# Point mutations in a minibinder against a bacterial heme-binding protein

The target is a bacterial heme-binding protein with the sequence: MVTLEIAKKIATACEEKARELGIPMGIAVVDASGRLILSLRMDGASWITPEVARAKACAAAAFGMPTSQMREMAQAFPDFFAGLTVLTGGHFAAAGGGLPLRAGERIIGGLGVAGGPPELDEACAQAGVRLLEE

The starting minibinder has the sequence: DALEYYLKQMIKELKKAIADAKKEKKKKGEKFTPKEKKILKLRKKLIKFLKHWLAELSGGDFNMSDDFDDEDDDLDDDDFDFDN

Computed backbone of the complex, before any changes:
């Protein structure tokens, strides 16, 4: 189970990576059910970035995979994936920057980062996930 | 609810599309092209993820196998498995 204490540590690691990249980001951590645990917006990040980060986090938790890896399926089934965003209340985005949070093979939550190019968003998310691996 | 209904309907549509594609190729005596194999693989992959998500949403009460009368082995028939 991802606690608020752990979520804060994850988000701090993501924020530190974002500062190294010079890109202000929104960051979100959700539990295994996609419920929000932590949302933050770095100073200078667009108002929408925490919402996009949350949508990425939820998608990663639901599918158990990085959102960067969803692109091929989303391109093959665009109407279905658009419907997922609607029916989750805006909490599904298949753009890079979302990573599942794991304990072993079990999905315990999701992490999302938004504000830059998808590959840099994902790099920030990876920094957060690595904190759990250490 | 509406999300669970949506996921179930998509699984049904994906399974039907796979079955229809296999039936058509068998009737014509043709092999799947690389492009056709790719879309079949994406359909099967999506079904697997949607079944998992449904199980998590229902707390494990949902029995997809019985409702759809389908197993992963059936979807990946050796007669049509060229790229596993």
């Amino acid at each position: 189970m991802v606690t608020l204490e752990i979520a804060k540590k994850i988000a701090t690691a993501c924020e530190e990576k974002a500062r190294e990249l010079g890109i202000p980001m929104g960051i979100a951590v959700v539990d295994a059910s996609g419920r929000l645990i932590l949302s933050l917006r770095m100073d200078g990040a667009s108002w929408i970035t925490p919402e996009v980060a949350r949508a990425k986090a939820c998608a990663a938790a639901a599918f158990g995979m990085p959102t960067s890896q969803m692109r091929e399926m989303a391109q093959a089934f665009p109407d279905f994936f658009a419907g997922l965003t609607v029916l989750t209340g805006g909490h599904f985005a298949a753009a890079g920057g979302g990573l599942p949070l794991r304990a072993g093979e079990r999905i315990i939550g999701g992490l999302g980062v938004a504000g830059g190019p998808p590959e840099l968003d994902e790099a920030c998310a990876q920094a957060g996930v690595r904190l759990l691996e250490e | 609810d509406a999300l669970e209904y949506y996921l179930k309907q998509m699984i049904k549509e994906l399974k039907k599309a796979i079955a229809d594609a296999k039936k058509e190729k068998k009737k014509k005596g043709e092999k799947f092209t690389p492009k056709e194999k790719k879309i079949l693989k994406l359909r099967k992959k999506l079904i697997k993820f949607l079944k998992h998500w449904l199980a998590e949403l229902s707390g494990g009460d949902f029995n997809m196998s019985d409702d759809f009368d389908d197993e992963d082995d059936d979807l990946d028939d050796d007669d049509f498995d060229f790229d596993n």

Every structure and binding outcome described here is a computational prediction, not a measurement.

(1) The first design mutates binder leucine 46 to isoleucine. Leu46, in the second helix, packs against target Phe63, Met73, Phe77, Phe80 and Phe81. Predicted binding for the variant seems far weaker than for the starting design, which remains the baseline. No reliable bound arrangement emerges. Isoleucine is equally hydrophobic but branches nearer the backbone, which may spoil the fit among these rings.

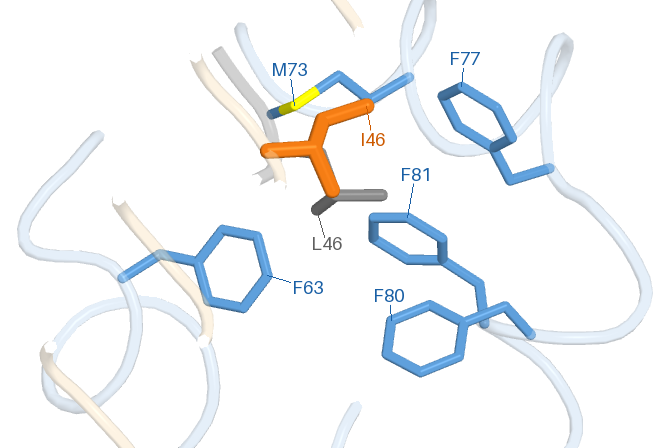
Leucine 46 to isoleucine, laid onto the earlier design's pose beside target Phe63, Met73, Phe77, Phe80 and Phe81, with the old side chain gray, the new one orange and target residues blue. The close-ups each come from a single predicted structure, whose polar contacts are dashed; the text follows the consensus of the predictions, so the two can differ.

(2) This design mutates binder methionine 10 to glycine. Met10 lies in the first helix, against target Phe77 and Phe80. Following the mutation, the target is predicted to be bound much worse than by the baseline, which is kept. The complex cannot be modelled with confidence, probably because glycine leaves both rings without a nonpolar partner and may also loosen the helix.

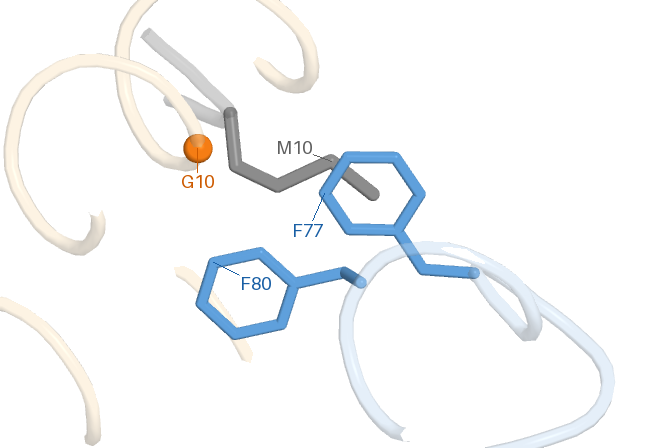
Methionine 10 to glycine, with target Phe77 and Phe80.

(3) Binder leucine 46, which sits among target Met73 and the neighbouring phenylalanines, is mutated to methionine. The variant's modelled binding falls far short of the baseline's, and the mutation is dropped. The binder has no dependable placement. Methionine is nonpolar but longer and more flexible, so this site appears to need leucine's shape as well as its hydrophobicity.

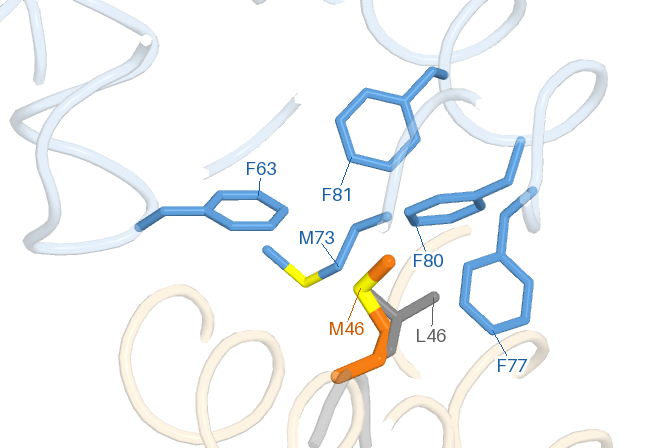
Leucine 46 to methionine, with target Phe63, Met73, Phe77, Phe80 and Phe81.

(4) This design mutates lysine 41 to arginine and lysine 45 to methionine, both in the binder's second helix. Lys41 has no consistent contact with the target, and Lys45 only grazes target Met73. When both are applied, binding is expected to strengthen, and this design becomes the baseline. Arg41 still makes no lasting contact, and Met45 only brushes Met73, so the contacts do not explain the gain. An uncharged side chain may suit the edge of this nonpolar surface, but neither mutation can be credited alone.

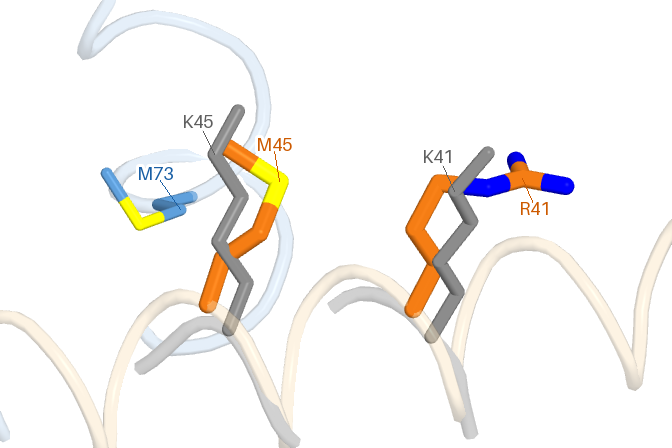
Lysine 45 to methionine and lysine 41 to arginine, with target Met73.

(5) Binder tyrosine 6 is mutated to histidine. From the first helix, Tyr6 hydrogen bonds to the backbone of target Asp79 and Phe80 and packs against Phe80, Gly83, Leu84 and Leu87. The change sharply decreases predicted affinity and is not retained. The prediction settles on no trustworthy complex. Shorter and more polar, histidine probably cannot both reach that backbone and cover the nonpolar surface.

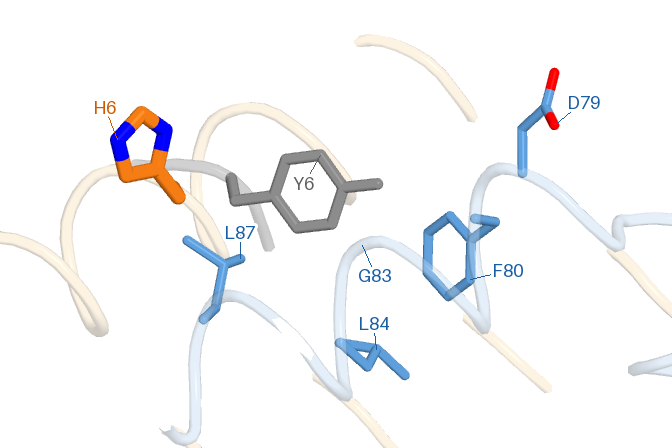
Tyrosine 6 to histidine, with target Asp79, Phe80, Gly83, Leu84 and Leu87.

(6) Binder threonine 33, a loop residue with no regular target contact, is mutated to serine. Computed binding strength seems about level with the baseline, which keeps its threonine. Ser33 likewise forms no stable contact, and losing a methyl group away from the interface plausibly matters little.

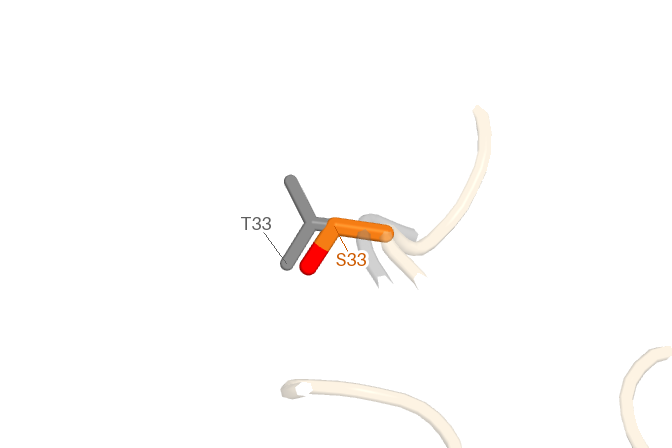
Threonine 33 to serine, with no target residue near enough to be drawn.

(7) This design mutates binder leucine 7 to phenylalanine. Leu7, in the first helix, rests on target Phe80. With this mutation the target is expected to be bound far less well, so the baseline stands. Phe7 touches Phe80 and also Leu84, and binder Leu3 gains target Leu87. However, binder Leu50 loses target Phe63, and binder Trp53 loses target Thr88. The larger ring seems to shift the binder, adding contacts on the first helix at the expense of the second.

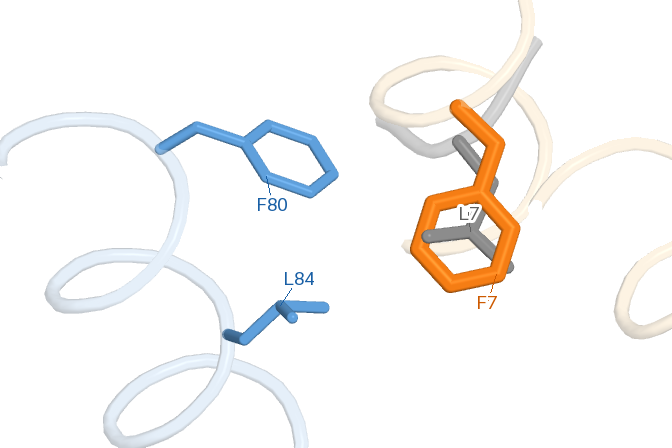
Leucine 7 to phenylalanine, with target Phe80 and Leu84.

(8) Binder leucine 46 is mutated to tyrosine, at the position facing the target's phenylalanine cluster and Met73. In the prediction, the variant greatly underperforms the baseline and is set aside. Its position on the target is uncertain. Although aromatic rings often pack well together, tyrosine is probably too bulky here, and its hydroxyl would enter largely nonpolar surroundings.

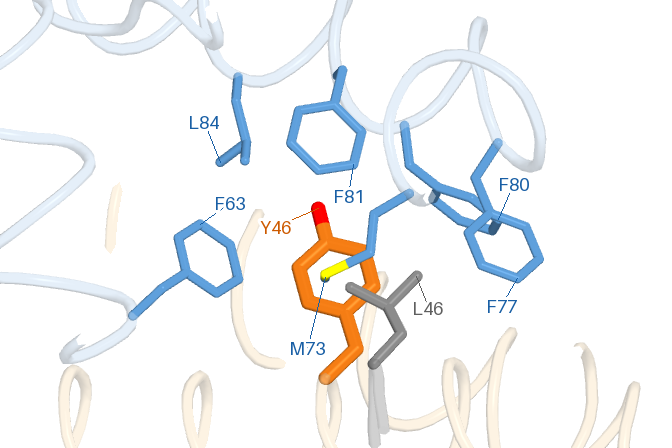
Leucine 46 to tyrosine, with target Phe63, Met73, Phe77, Phe80, Phe81 and Leu84.

(9) Binder methionine 10, which contacts target Phe77 and Phe80, is mutated to glutamine. When this is applied, binding is predicted to weaken greatly, and the baseline is unchanged. No convincing complex forms in the model. Glutamine has roughly methionine's length but ends in a polar amide. Together with the glycine result, this suggests that the rings need a side chain that both reaches them and is nonpolar.

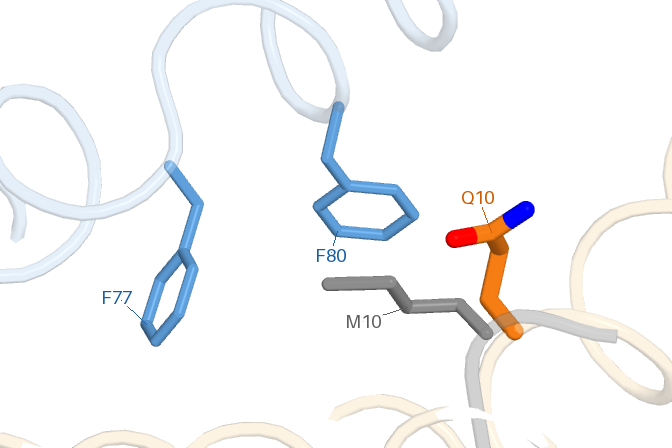
Methionine 10 to glutamine, with target Phe77 and Phe80.

(10) This design mutates arginine 43 to lysine and leucine 50 to glutamate in the binder's second helix. Arg43 lies against target Phe77, and Leu50 against Phe63 and Phe80. The pair markedly lowers predicted affinity, and neither is carried forward. The bound arrangement is unresolved. Burying a carboxylate between phenylalanines is the likelier cause, although this design cannot separate that from the loss of arginine's packing.

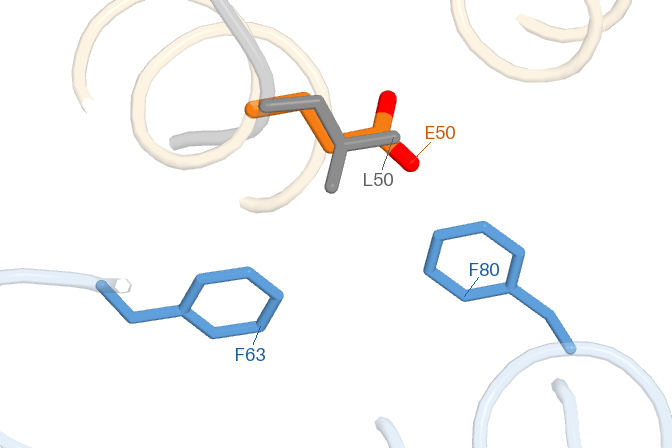
Leucine 50 to glutamate, with target Phe63 and Phe80.

(11) Binder alanine 2 is mutated to valine, together with leucine 46 to isoleucine. Ala2, in the first helix, skims target Leu87, while Leu46 contacts Met73 and the phenylalanine cluster. Modelled binding seems far weaker than for the baseline, so both mutations are discarded. Again there is no reliable placement. Ile46 alone had the same effect in design 1, so it probably suffices to explain the loss, and Val2 evidently does not compensate.

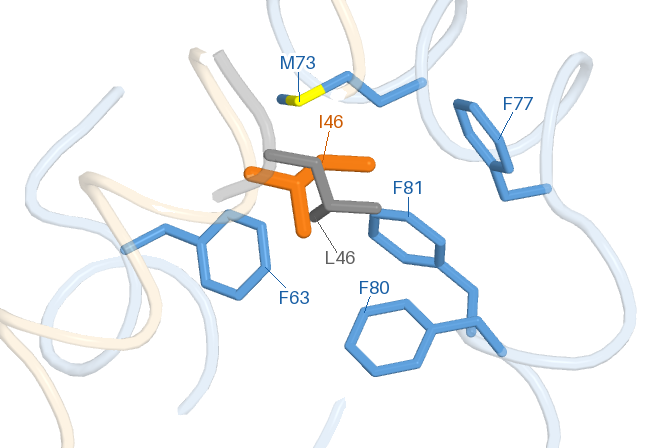
Leucine 46 to isoleucine, with target Phe63, Met73, Phe77, Phe80 and Phe81.

(12) Binder leucine 46, in the same nonpolar site around target Phe77 and Phe80, is mutated to valine. The target is predicted to be bound much worse than by the baseline, which is retained. The model yields no credible complex. Valine branches like isoleucine and is shorter than leucine, so it may leave a gap. Smaller, larger and similarly sized replacements all fare badly, which points to a close shape requirement.

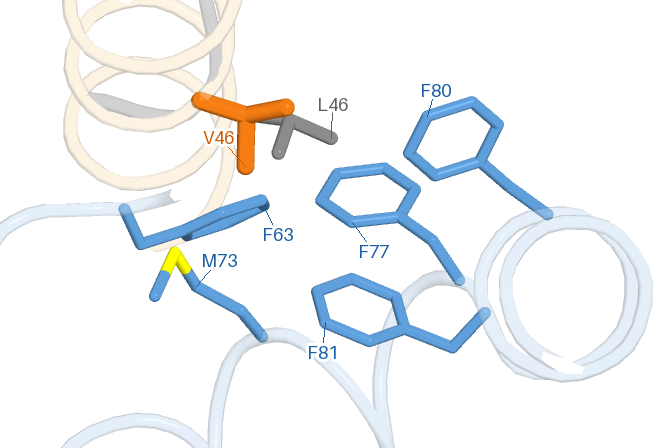
Leucine 46 to valine, with target Phe63, Met73, Phe77, Phe80 and Phe81.

(13) This design mutates binder leucine 50, which packs on target Phe63 and Phe80, to arginine. Its computed binding lags far behind the baseline's, and it is not pursued. The binder cannot be placed with confidence. As the only mutation, it shows that this position is sensitive in its own right. With the glutamate in design 10, it suggests that the site tolerates neither sign of charge.

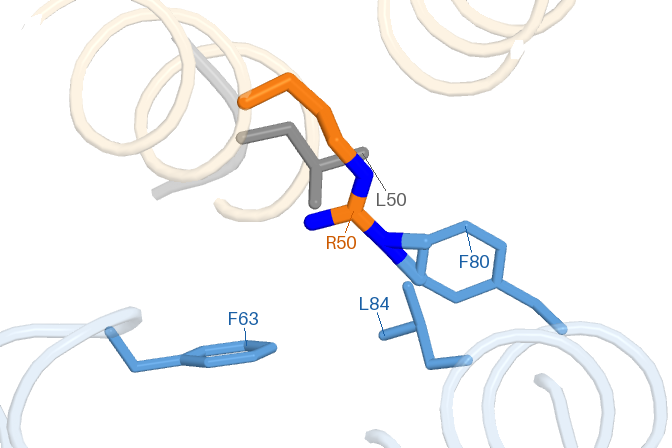
Leucine 50 to arginine, with target Phe63, Phe80 and Leu84.

(14) Binder leucine 46 is mutated to tyrosine and glutamate 56 to isoleucine. Leu46 fills the site between target Met73 and the phenylalanines, and Glu56, further along the second helix, lightly touches target Ala32 and Ser33. With both applied, binding is expected to weaken severely, and the baseline holds. No well-defined complex results. Tyr46 did the same alone, presumably through crowding, so little can be learned about Ile56.

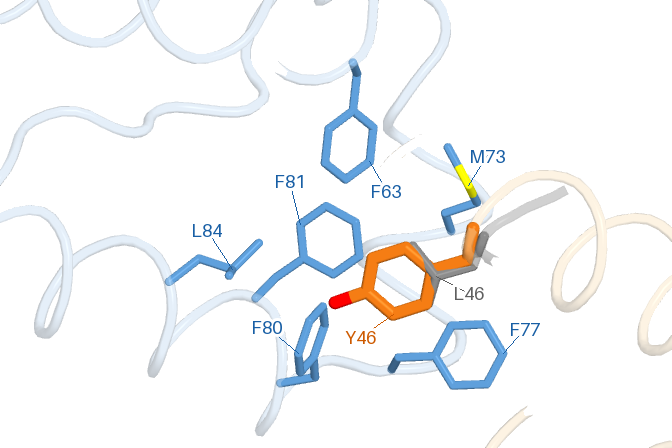
Leucine 46 to tyrosine, laid onto the earlier design's pose, with target Phe63, Met73, Phe77, Phe80, Phe81 and Leu84.

(15) Binder tyrosine 6 is mutated to leucine. The tyrosine bonds to the backbone of target Asp79 and Phe80 and covers Phe80, Gly83, Leu84 and Leu87. The change greatly decreases modelled affinity and is not adopted. Leu6 still packs on Phe80 and Leu87, but the hydrogen bonds and the contacts with Gly83 and Leu84 are gone. Hydrophobicity alone seems insufficient without tyrosine's reach and hydroxyl.

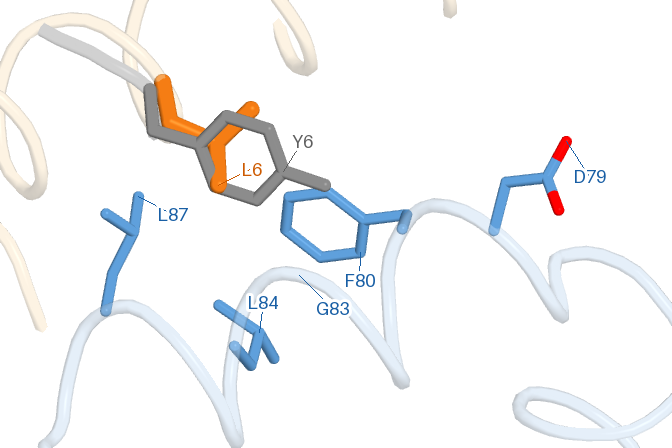
Tyrosine 6 to leucine, with target Asp79, Phe80, Gly83, Leu84 and Leu87.

(16) This design mutates binder phenylalanine 49 to valine. Phe49, in the second helix, packs against target Phe63, Met65 and Met73. Predicted binding strength seems higher than for the baseline, and the variant takes its place. Val49 keeps only the contact with Phe63, so the gain does not come from added contacts at this position. A smaller side chain may relieve crowding and let the helix sit more comfortably.

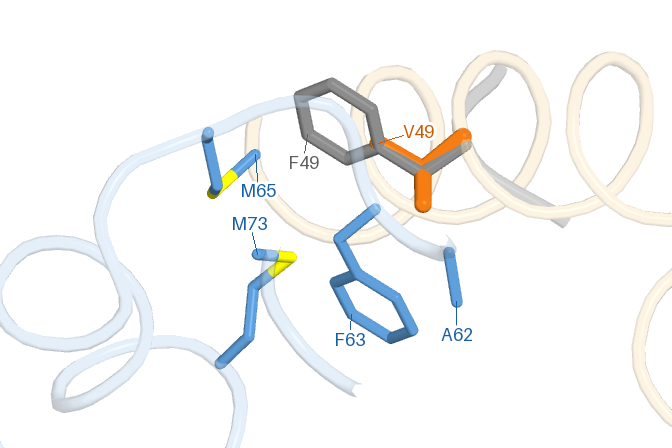
Phenylalanine 49 to valine, with target Ala62, Phe63, Met65 and Met73.

(17) Binder tyrosine 6 is mutated to histidine, now alongside Val49. In this baseline, Tyr6 retains its bonds to the target's Asp79 and Phe80 backbone and its packing from Phe80 to Leu87. Following the mutation, the target is predicted to be bound far worse, and the tyrosine stays. This time a complex is modelled, in which His6 packs only on Leu87 and makes no hydrogen bond to the target. This supports the inference that histidine is too short.

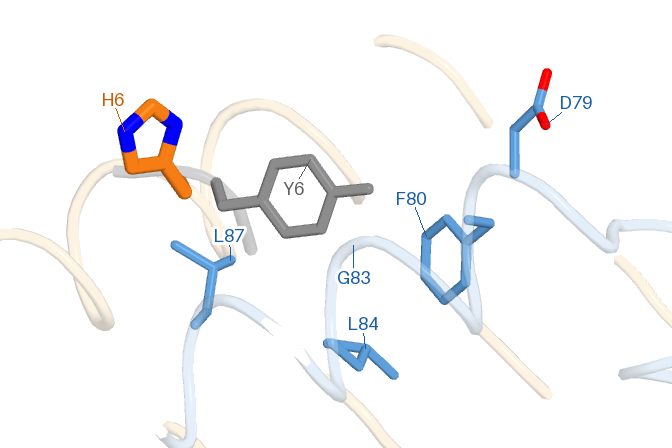
Tyrosine 6 to histidine, with target Asp79, Phe80, Gly83, Leu84 and Leu87.

(18) Binder glutamate 56, which has no persistent target contact in the current baseline, is mutated to arginine. The variant's predicted binding outperforms the baseline's, and it becomes the new baseline. Arg56 hydrogen bonds to the backbone of target Ala61 and Ala62 and packs on Ala62. Arginine is longer than glutamate and can donate hydrogen bonds to backbone carbonyls, which probably gives the second helix an additional anchor.

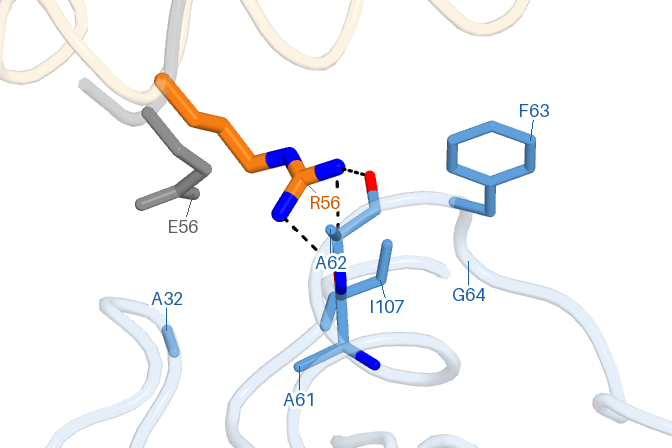
Glutamate 56 to arginine, with target Ala32, Ala61, Ala62, Phe63, Gly64 and Ile107.

(19) This design mutates binder tyrosine 6 to histidine and aspartate 74 to asparagine. Tyr6 still packs along the target helix and bonds to its backbone at Asp79 and Phe80, whereas Asp74 lies in a loop without lasting target contact. With both applied, binding is expected to weaken greatly, so the baseline is kept. His6 reaches only Leu87, and Asn74 stays out of contact. Binder Met10 gains target Leu84 and binder Leu46 picks up Phe81, but binder Leu7 loses Phe80, and binder Met10 and Leu14 both lose Phe77. The first helix appears to slip, most likely because of His6, given its effect alone.

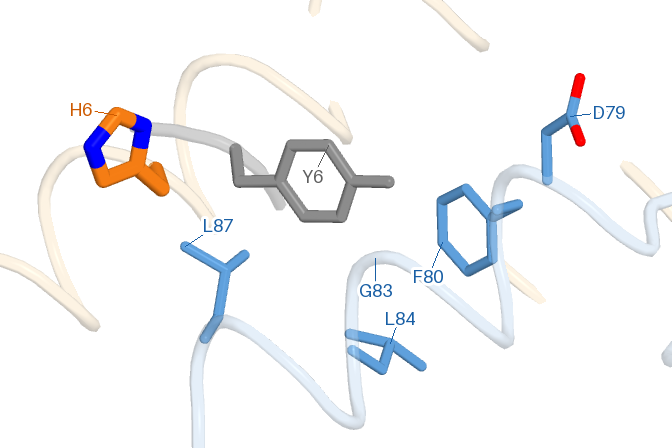
Tyrosine 6 to histidine, with target Asp79, Phe80, Gly83, Leu84 and Leu87.

The best design overall is design 18, which carries Arg41, Met45, Val49 and Arg56. It is predicted to bind far better than the starting design, with a confidently modelled interface in which binder Met45 now packs on target Met73.

Its sequence is: DALEYYLKQMIKELKKAIADAKKEKKKKGEKFTPKEKKILRLRKMLIKVLKHWLARLSGGDFNMSDDFDDEDDDLDDDDFDFDN

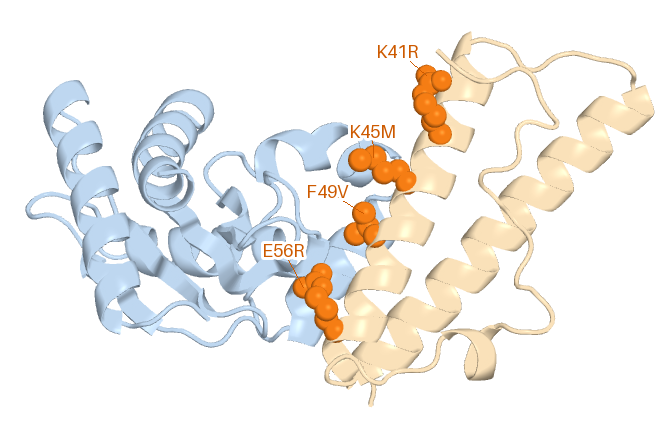
The whole final complex, with the target pale blue, the binder pale orange and the side chains that differ from the start as orange spheres.

The predictions favor a binder that covers the target's nonpolar patch, centred on Phe63, Phe77 and Phe80, with closely fitted side chains from two helices. In the binder's first helix, they favor tyrosine at position 6 for both packing and backbone hydrogen bonding, leucine at 7, and a long nonpolar residue such as methionine at 10. In the second, they favor leucine at 46 and 50. Binder Trp53 against target Ala62, Phe63, Leu84 and Phe92, and the salt bridge from binder Lys38 to target Glu72, also contribute contacts, though neither is tested by mutation.

The predicted gains lie around this core: a small nonpolar residue at binder position 49, an arginine at 56 that reaches the backbone of target Ala61 and Ala62, and Arg41 with Met45 as a pair. The predictions disfavor shorter side chains at 6, added bulk at 7, glycine or a polar residue at 10, charge at 50, and every tested departure from leucine at 46, however conservative it looks.